User: The target is an EthD domain-containing protein from the Terrabacteria group: MYKLTVLYPVPADPAAFDAHYSSVHVPLVHELPGLLRLEVAHVVATPDGSTPPYHLMAELYFADIESLQASMGGPQGQAAAADMSNFSSGATMLVCAVTP

The starting design is an antibody Fv: VH: QVQLVQSGAEVKKPGASVKVSCKASGYTSTKNLMHWVRQAPGQGLEWMGRIFLLTGGVKYAPRLQDRVTMTRDTSTSTVYMELSSLRSEDTAVYYCARQDLSDDKGTFYWGQGTTVTVSS VL: DVVMTQSPLSLPVTLGQPASISCKSSQSLLFFLFNYKLNWFQQRPGQSPRRLIYEASKRDSGVPDRFSGSGSGTDFTLKISRVEAEDVGVYYCMQNLEVPDTFGQGTRLEIK

Predicted complex (target, then binder):
Amino acid sequence: MYKLTVLYPVPADPAAFDAHYSSVHVPLVHELPGLLRLEVAHVVATPDGSTPPYHLMAELYFADIESLQASMGGPQGQAAAADMSNFSSGATMLVCAVTP
Amino acid sequence: QVQLVQSGAEVKKPGASVKVSCKASGYTSTKNLMHWVRQAPGQGLEWMGRIFLLTGGVKYAPRLQDRVTMTRDTSTSTVYMELSSLRSEDTAVYYCARQDLSDDKGTFYWGQGTTVTVSS
Amino acid sequence: DVVMTQSPLSLPVTLGQPASISCKSSQSLLFFLFNYKLNWFQQRPGQSPRRLIYEASKRDSGVPDRFSGSGSGTDFTLKISRVEAEDVGVYYCMQNLEVPDTFGQGTRLEIK
Repeated sequence: MYKLTVLYPVPADPAAFDAHYSSVHVPLVHELPGLLRLEVAHVVATPDGSTPPYHLMAELYFADIESLQASMGGPQGQAAAADMSNFSSGATMLVCAVTP
Repeated sequence: QVQLVQSGAEVKKPGASVKVSCKASGYTSTKNLMHWVRQAPGQGLEWMGRIFLLTGGVKYAPRLQDRVTMTRDTSTSTVYMELSSLRSEDTAVYYCARQDLSDDKGTFYWGQGTTVTVSS
Repeated sequence: DVVMTQSPLSLPVTLGQPASISCKSSQSLLFFLFNYKLNWFQQRPGQSPRRLIYEASKRDSGVPDRFSGSGSGTDFTLKISRVEAEDVGVYYCMQNLEVPDTFGQGTRLEIK
């Protein structure tokens, strides 16, 4: 199993980010072929109390690296990527092998 | 059948602005990117930016970002590209190009081009 | 900006013979490990551009199978197995990995 981890930096307007993300972006993500699960988490703190550099984390699960690539590289992945400019200044993306 | 029809040729003086329209017909989906690409006489292609019609989100070429604005009117299936503070170097054919993200290939459709001439 | 360098810039070809156009990028065009954000466009004389190849090697709809794309990393090639008269025009590679999207200088294909 593989996942795409997406870390969004703190936006200028967190309420606007959240409204757009949930109403527009999440539906686009659910159109991704081969997506097994989407987990969305708001960052609330760091262990040392410092200001978190991220607002929201998304984790997109796929059966294997090939299905992740085909999905993200295809038109649905392009639509999700195009929408990111509407609510975020950018994102850090990590492709991870999931170990049980 | 998708067709993209652009507004007609324009002649402008340096310092003016131009606004080129691109109207799609025979298509109702908003899951597409509308790119603007220009071509100076005898030169290659230069990407100017794009707008995502579903959301209105834009990305501009950094070299043009302080002079270019792209907008949409979803009720008329029309996108606009406005370029301000025109210079002679902006003389070009301006193309709109629609990339359909609702199909599996992201198929491209091109407008006929709009000639913009900037002369003193 | 990612610089796209094409060669040759002028390509005279005998009708029915193969043609090959090289495109090099100033950085890797790899997206998600195996996807390359490299496209090939054709512009016939007096016409708007037309996409031929996307993701380095995939033919667009309606593109004849005599056109093929290959390559990886920073080095890409467009091949025409048998040049036809309708293939006259200028060919551009284009990357869409990083904003701004950038084109190569173009390769003018002519029948000699």

How does it sit on the target?

Expert: It lies mostly across helices. Heavy F52 rests on target A79, A82 and D83, heavy L101 on Q78 and A79, and heavy L54 on L28. Heavy K31 forms a salt bridge with E31, while heavy T55 and heavy Q99 hydrogen-bond to N86 and Q78, respectively. Light F32 meets a hydrophobic patch of target L4, L68, M72 and V95, and its loop neighbors cover I65, Q69 and G73.

Numbering is sequential along each chain, and residues not marked heavy or light are the target's. All structures and outcomes come from predicted models and comparisons of their interfaces, not from measurement.

User: What does light V99F do? The valine has no stable contact with the target.

Expert: Predicted affinity rises, and this mutant becomes the working design. The phenylalanine makes no lasting contact either, but heavy K31 gains contact with L28, and light L33 a backbone hydrogen bond with Q69. The effect is probably indirect.

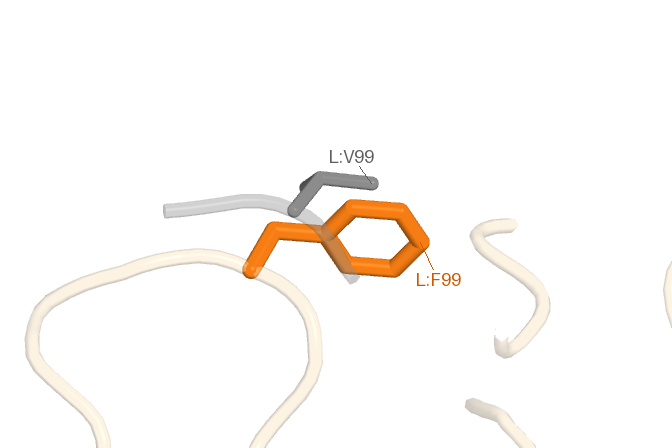
Light V99F has no target residue near enough to draw; close-ups show old side chains gray, new ones orange and target residues blue. The close-ups each come from a single predicted structure, whose polar contacts are dashed; only those that persist from model to model count as bonds in the text.

User: What about heavy K31N/L101Y/D103M with light F34N? In order, the old residues touch L28 and E31; P75, Q78 and A79; P75 faintly; and Q69.

Expert: The mutant is a poorer predicted binder and is set aside. It cannot be placed reliably on the target. Losing the charge that pairs with E31 may matter, but no change is isolated.

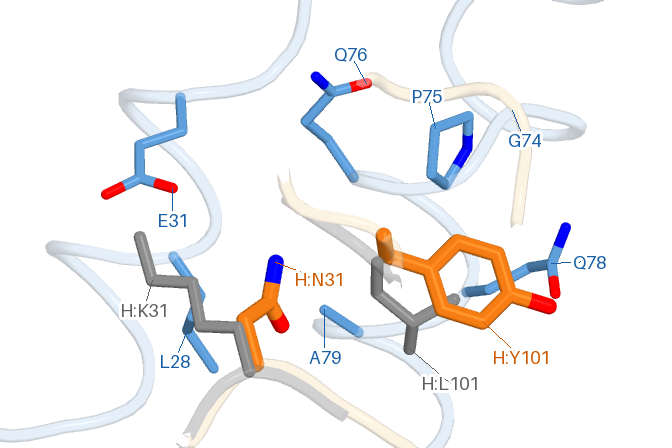
Heavy L101Y/K31N, overlaid on the earlier pose, is shown with target L28, E31, P75, Q78 and A79.

User: And heavy T55L/D104E? The threonine hydrogen-bonds to N86, and the aspartate grazes P75.

Expert: Predicted affinity falls, so neither is kept. The leucine only brushes H20, V24 and N86, and the glutamate still grazes P75. Heavy R50 and heavy L54 gain contacts, while heavy L101 loses P75. Removing the hydroxyl that bonded to N86 plausibly outweighs the gains.

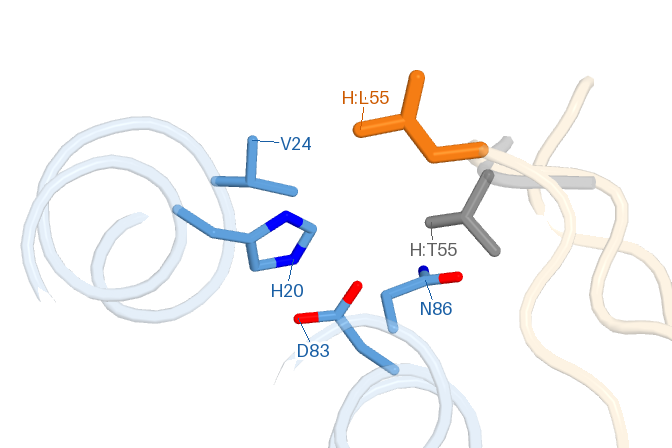
Heavy T55L is shown with target H20, V24, D83 and N86.

User: How does heavy R50K/L101V/G106A with light F34Y fare? The arginine skims A82 and the glycine P75; the leucine covers P75, Q78 and A79, and the phenylalanine Q69.

Expert: It is far inferior by the score and is dropped. No dependable pose emerges, so contacts cannot explain the loss.

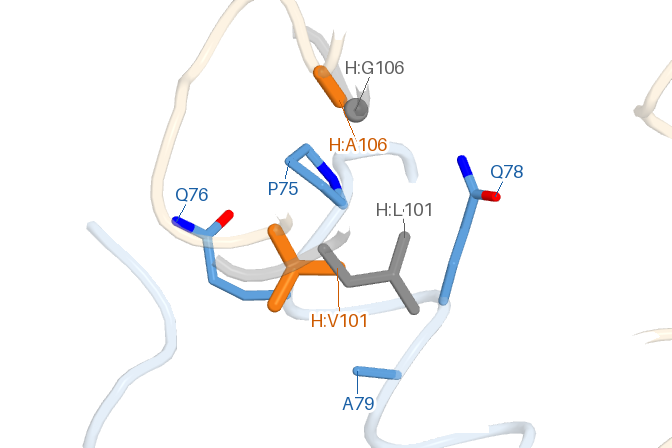
Heavy L101V/G106A is shown with target P75, Q76, Q78 and A79.

User: Take heavy F52S/L54I/L101F with light F32Y. These positions cover the helix from P75 to D83, along with L28 and the hydrophobic patch.

Expert: Predicted affinity falls sharply, and the working design stands. The mutant's placement is uncertain. Altering several central nonpolar contacts together may leave too little to anchor it.

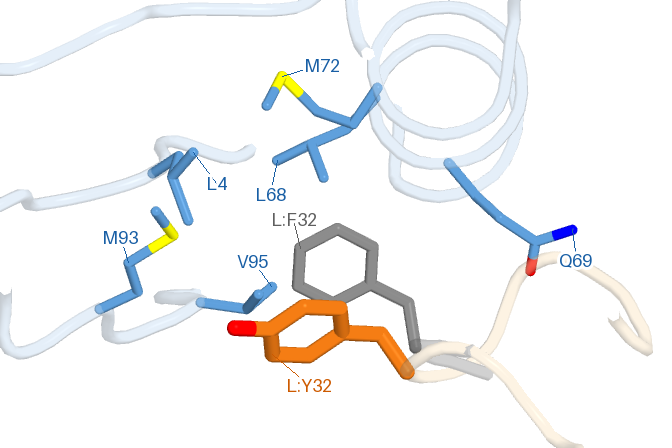
Light F32Y, overlaid on the earlier pose, is shown with target L4, L68, Q69, M72, M93 and V95.

User: What about heavy L101T alone, replacing the leucine on P75, Q78 and A79?

Expert: This is a much poorer predicted binder, with no trustworthy pose, and it is discarded. Threonine is shorter, polar and branched near the backbone, so it probably cannot cover the helix as leucine does. The mutants carrying tyrosine, valine or phenylalanine here may have suffered partly from losing that fit too.

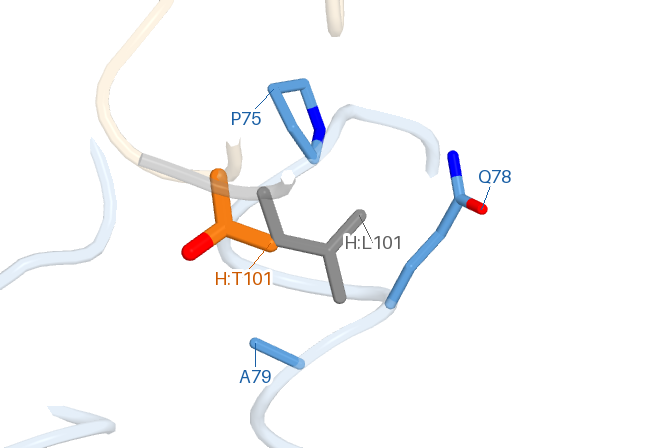
Heavy L101T is shown with target P75, Q78 and A79.

User: And heavy V58T/Q99A with light F34V/N35F? The valine has no regular partner, the glutamine hydrogen-bonds to Q78, and both light residues touch Q69.

Expert: The mutant is superior by the score, and all four changes carry forward. Light V34 stays against Q69, and light F35 spans Q69 and G73. Heavy T58 brushes S85, and backbone hydrogen bonds link heavy G57 to N86 and light F32 to Q69. The Q78 bond and some packing elsewhere disappear. Glycine leaves a helix surface open, which may suit the new ring, though the credit cannot be divided.

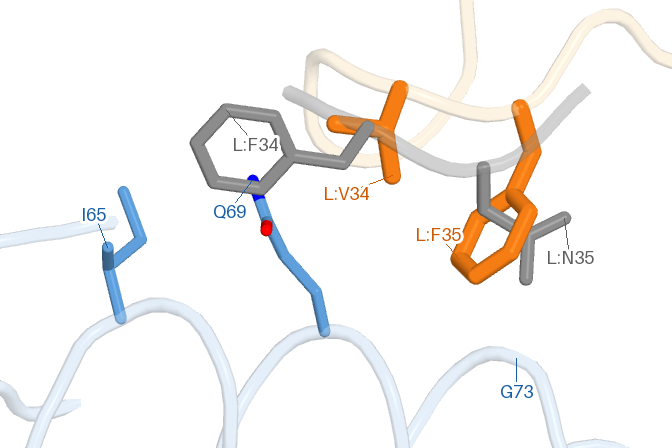
Light N35F/F34V is shown with target I65, Q69 and G73.

User: What of heavy T107S with light D101Y? Neither old residue consistently touches the target.

Expert: Predicted affinity rises, and both join the working design. The new residues make no stable contact either, so the interface offers no explanation.

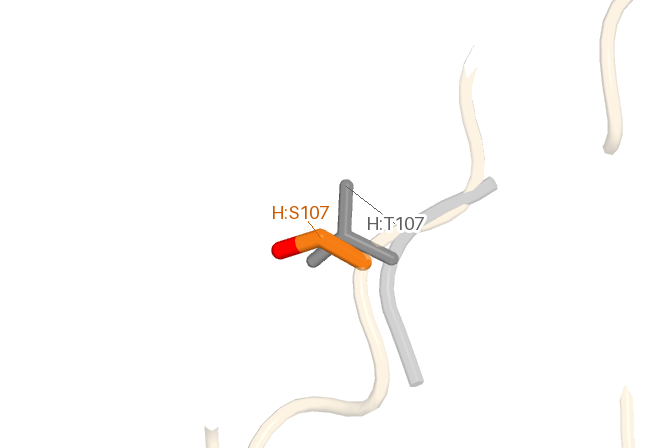
Heavy T107S is shown, with no target residue close enough to draw.

User: And heavy S102T, at another position without a regular partner?

Expert: Predicted affinity is about level, so serine stays. Threonine just reaches P75, apparently too lightly to matter.

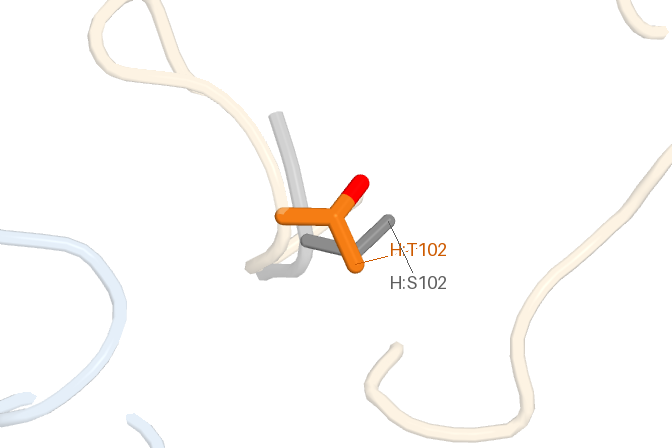
Heavy S102T is shown, with no target residue within drawing range.

User: Consider heavy L53P/A99Q with light V34L/Y101D. Of the old residues, only light V34 holds a contact, with Q69.

Expert: It is a poorer predicted binder and is not adopted. Heavy Q99 regains its bond to Q78, light L34 rests on Q69, and the other two remain unengaged. The proline might strain its loop, or undoing earlier changes might cost something. A restored hydrogen bond does not guarantee a gain.

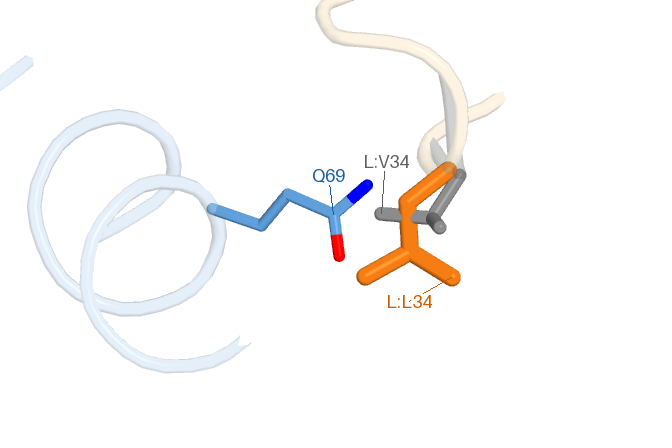
Light V34L is shown with target Q69.

User: What does light F32L/V34L do? The phenylalanine covers L4, L68, M72 and V95, and the valine touches Q69.

Expert: The score hardly moves, and the working design is unchanged. Light L32 keeps M72 and the backbone bond to Q69 but loses the rest of the patch, and both leucines lie against Q69. New contacts from heavy R50 to A82, and from heavy T55 to D83 and N86, may compensate.

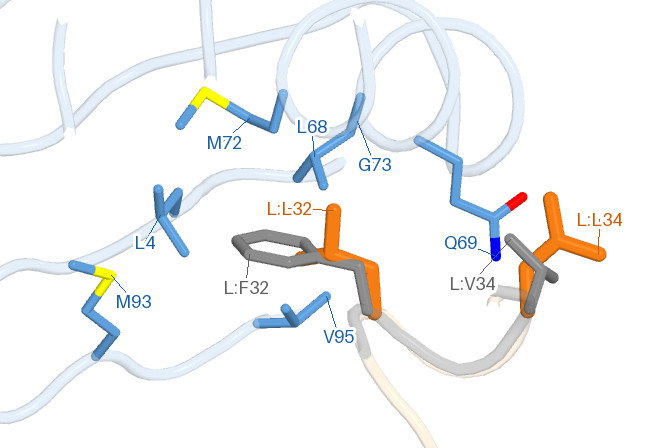
Light F32L/V34L is shown with target L4, L68, Q69, M72, G73 and V95.

User: And light F31Y, where the phenylalanine only skims M72?

Expert: This is a better predicted binder, so tyrosine is kept. It lightly touches both M72 and A81. The hydroxyl may suit a partly exposed position, though such faint contacts explain little.

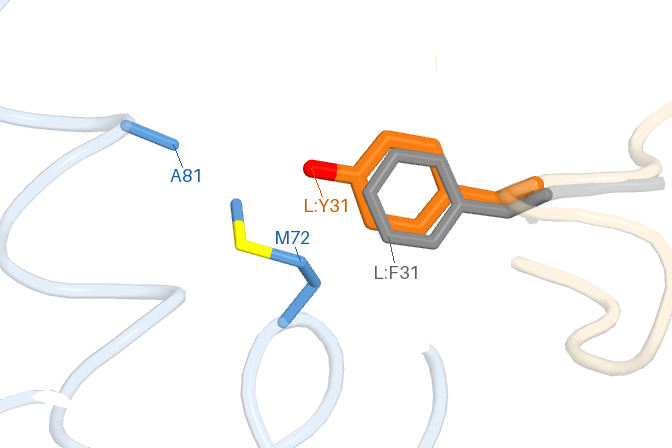
Light F31Y is shown with target M72 and A81.

User: How about heavy L53G/A99L? Neither residue has a settled target contact.

Expert: Predicted affinity rises, and both carry forward. Heavy L99 grazes Q78, heavy G53 stays unengaged, and heavy L101 recovers its contact with P75. Added bulk from leucine or flexibility from glycine may help the loops settle.

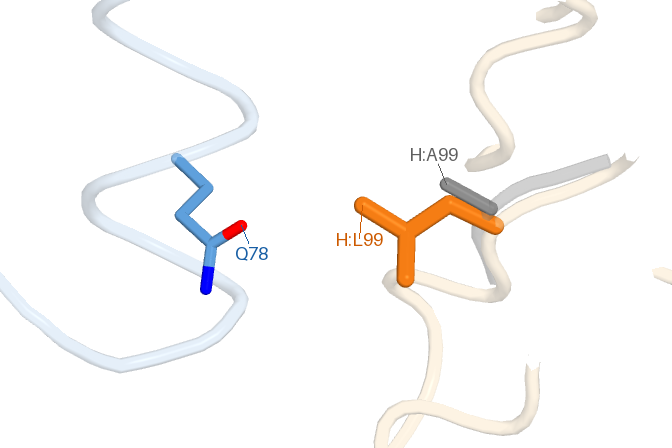
Heavy A99L is shown with target Q78.

User: Take heavy R50F with light F32Y/V34S/E55L. The arginine hydrogen-bonds to S85 and the A82 backbone. The light residues meet the hydrophobic patch, Q69 and, faintly, G73.

Expert: By the score it is far inferior, and nothing is kept. Heavy F50 and light L55 hold no contact, and light S34 scarcely reaches Q69, while light Y32 preserves the old ring's contacts. Lost arginine bonds and thinner packing on Q69 are plausible causes, although a hydroxyl in the patch could also cost something.

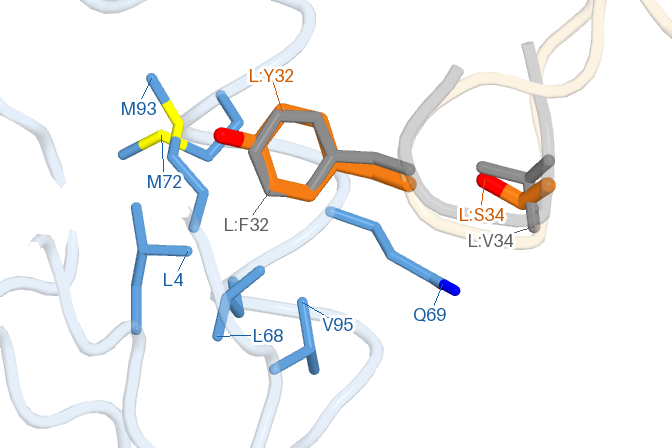
Light F32Y/V34S is shown with target L4, L68, Q69, M72, M93 and V95.

User: And heavy L54P with light Y31F/V34I/F35G? In order, the old residues touch L28; M72 and A81 lightly; Q69; and Q69 and G73.

Expert: Predicted affinity falls steeply, so the working design stays. Heavy P54 loses L28, light G35 only brushes Q69, and the backbone bonds with A82 and Q69 go. Light F31 and light I34 actually touch more of the target, but apparently cannot make up for those losses.

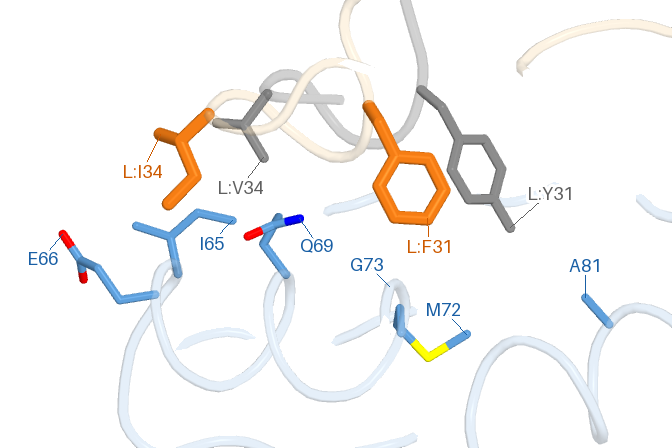
Light V34I/Y31F is shown with target I65, E66, Q69, M72, G73 and A81.

User: What about light V34F alone, replacing the valine against Q69?

Expert: The mutant is a poorer predicted binder, and valine remains. The ring also lies on Q69, while heavy K59 gains S85 and heavy D104 loses P75. Its bulk may shift how the antibody sits, which suggests that the earlier move to valine was useful.

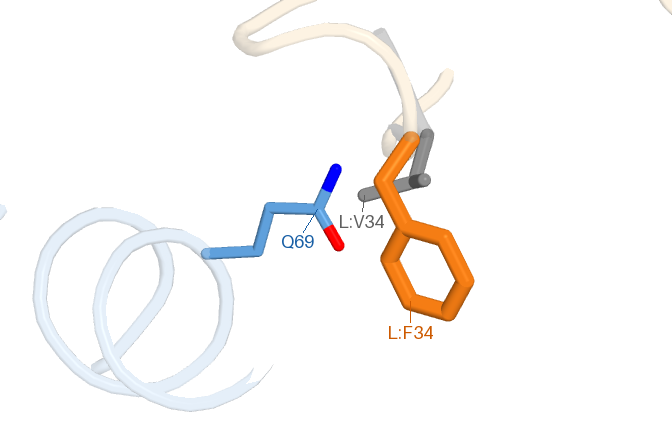
Light V34F is shown with target Q69.

User: Which design comes out best overall?

Expert: The one carrying heavy L53G/V58T/Q99L/T107S and light F31Y/F34V/N35F/V99F/D101Y. It is a far better predicted binder than the start, with a confidently modelled interface.

Its sequence is: VH: QVQLVQSGAEVKKPGASVKVSCKASGYTSTKNLMHWVRQAPGQGLEWMGRIFGLTGGTKYAPRLQDRVTMTRDTSTSTVYMELSSLRSEDTAVYYCARLDLSDDKGSFYWGQGTTVTVSS VL: DVVMTQSPLSLPVTLGQPASISCKSSQSLLYFLVFYKLNWFQQRPGQSPRRLIYEASKRDSGVPDRFSGSGSGTDFTLKISRVEAEDVGVYYCMQNLEFPYTFGQGTRLEIK

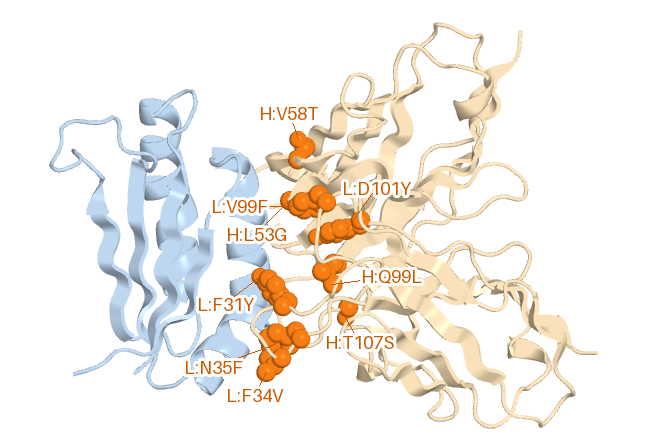
The whole final complex shows the target pale blue and the binder pale orange, with side chains that differ from the start as orange spheres.

User: What does this target want from a binder?

Expert: The predictions favor nonpolar side chains fitted to its helices, supported by polar contacts. The clearest case is leucine at heavy 101, over P75, Q78 and A79. Valine is preferred to phenylalanine at light 34, and tyrosine to phenylalanine at light 31. Light F32 covers the hydrophobic patch, though leucine is tolerated there in one paired change.

On evidence from combined changes only, the predictions also favor rings at heavy 52, over A79 to D83, and light 35, over Q69 and G73, plus leucine at heavy 54 against L28. The same caution applies to the polar partners: heavy K31 with E31, heavy R50 with A82 and S85, and heavy T55 with N86.

They argue against a small polar residue at heavy 101, trading the heavy R50 or heavy T55 hydrogen bonds for hydrophobic bulk, and replacing several central contacts at once. Gains come mostly from the rim of the interface and from positions with little direct contact.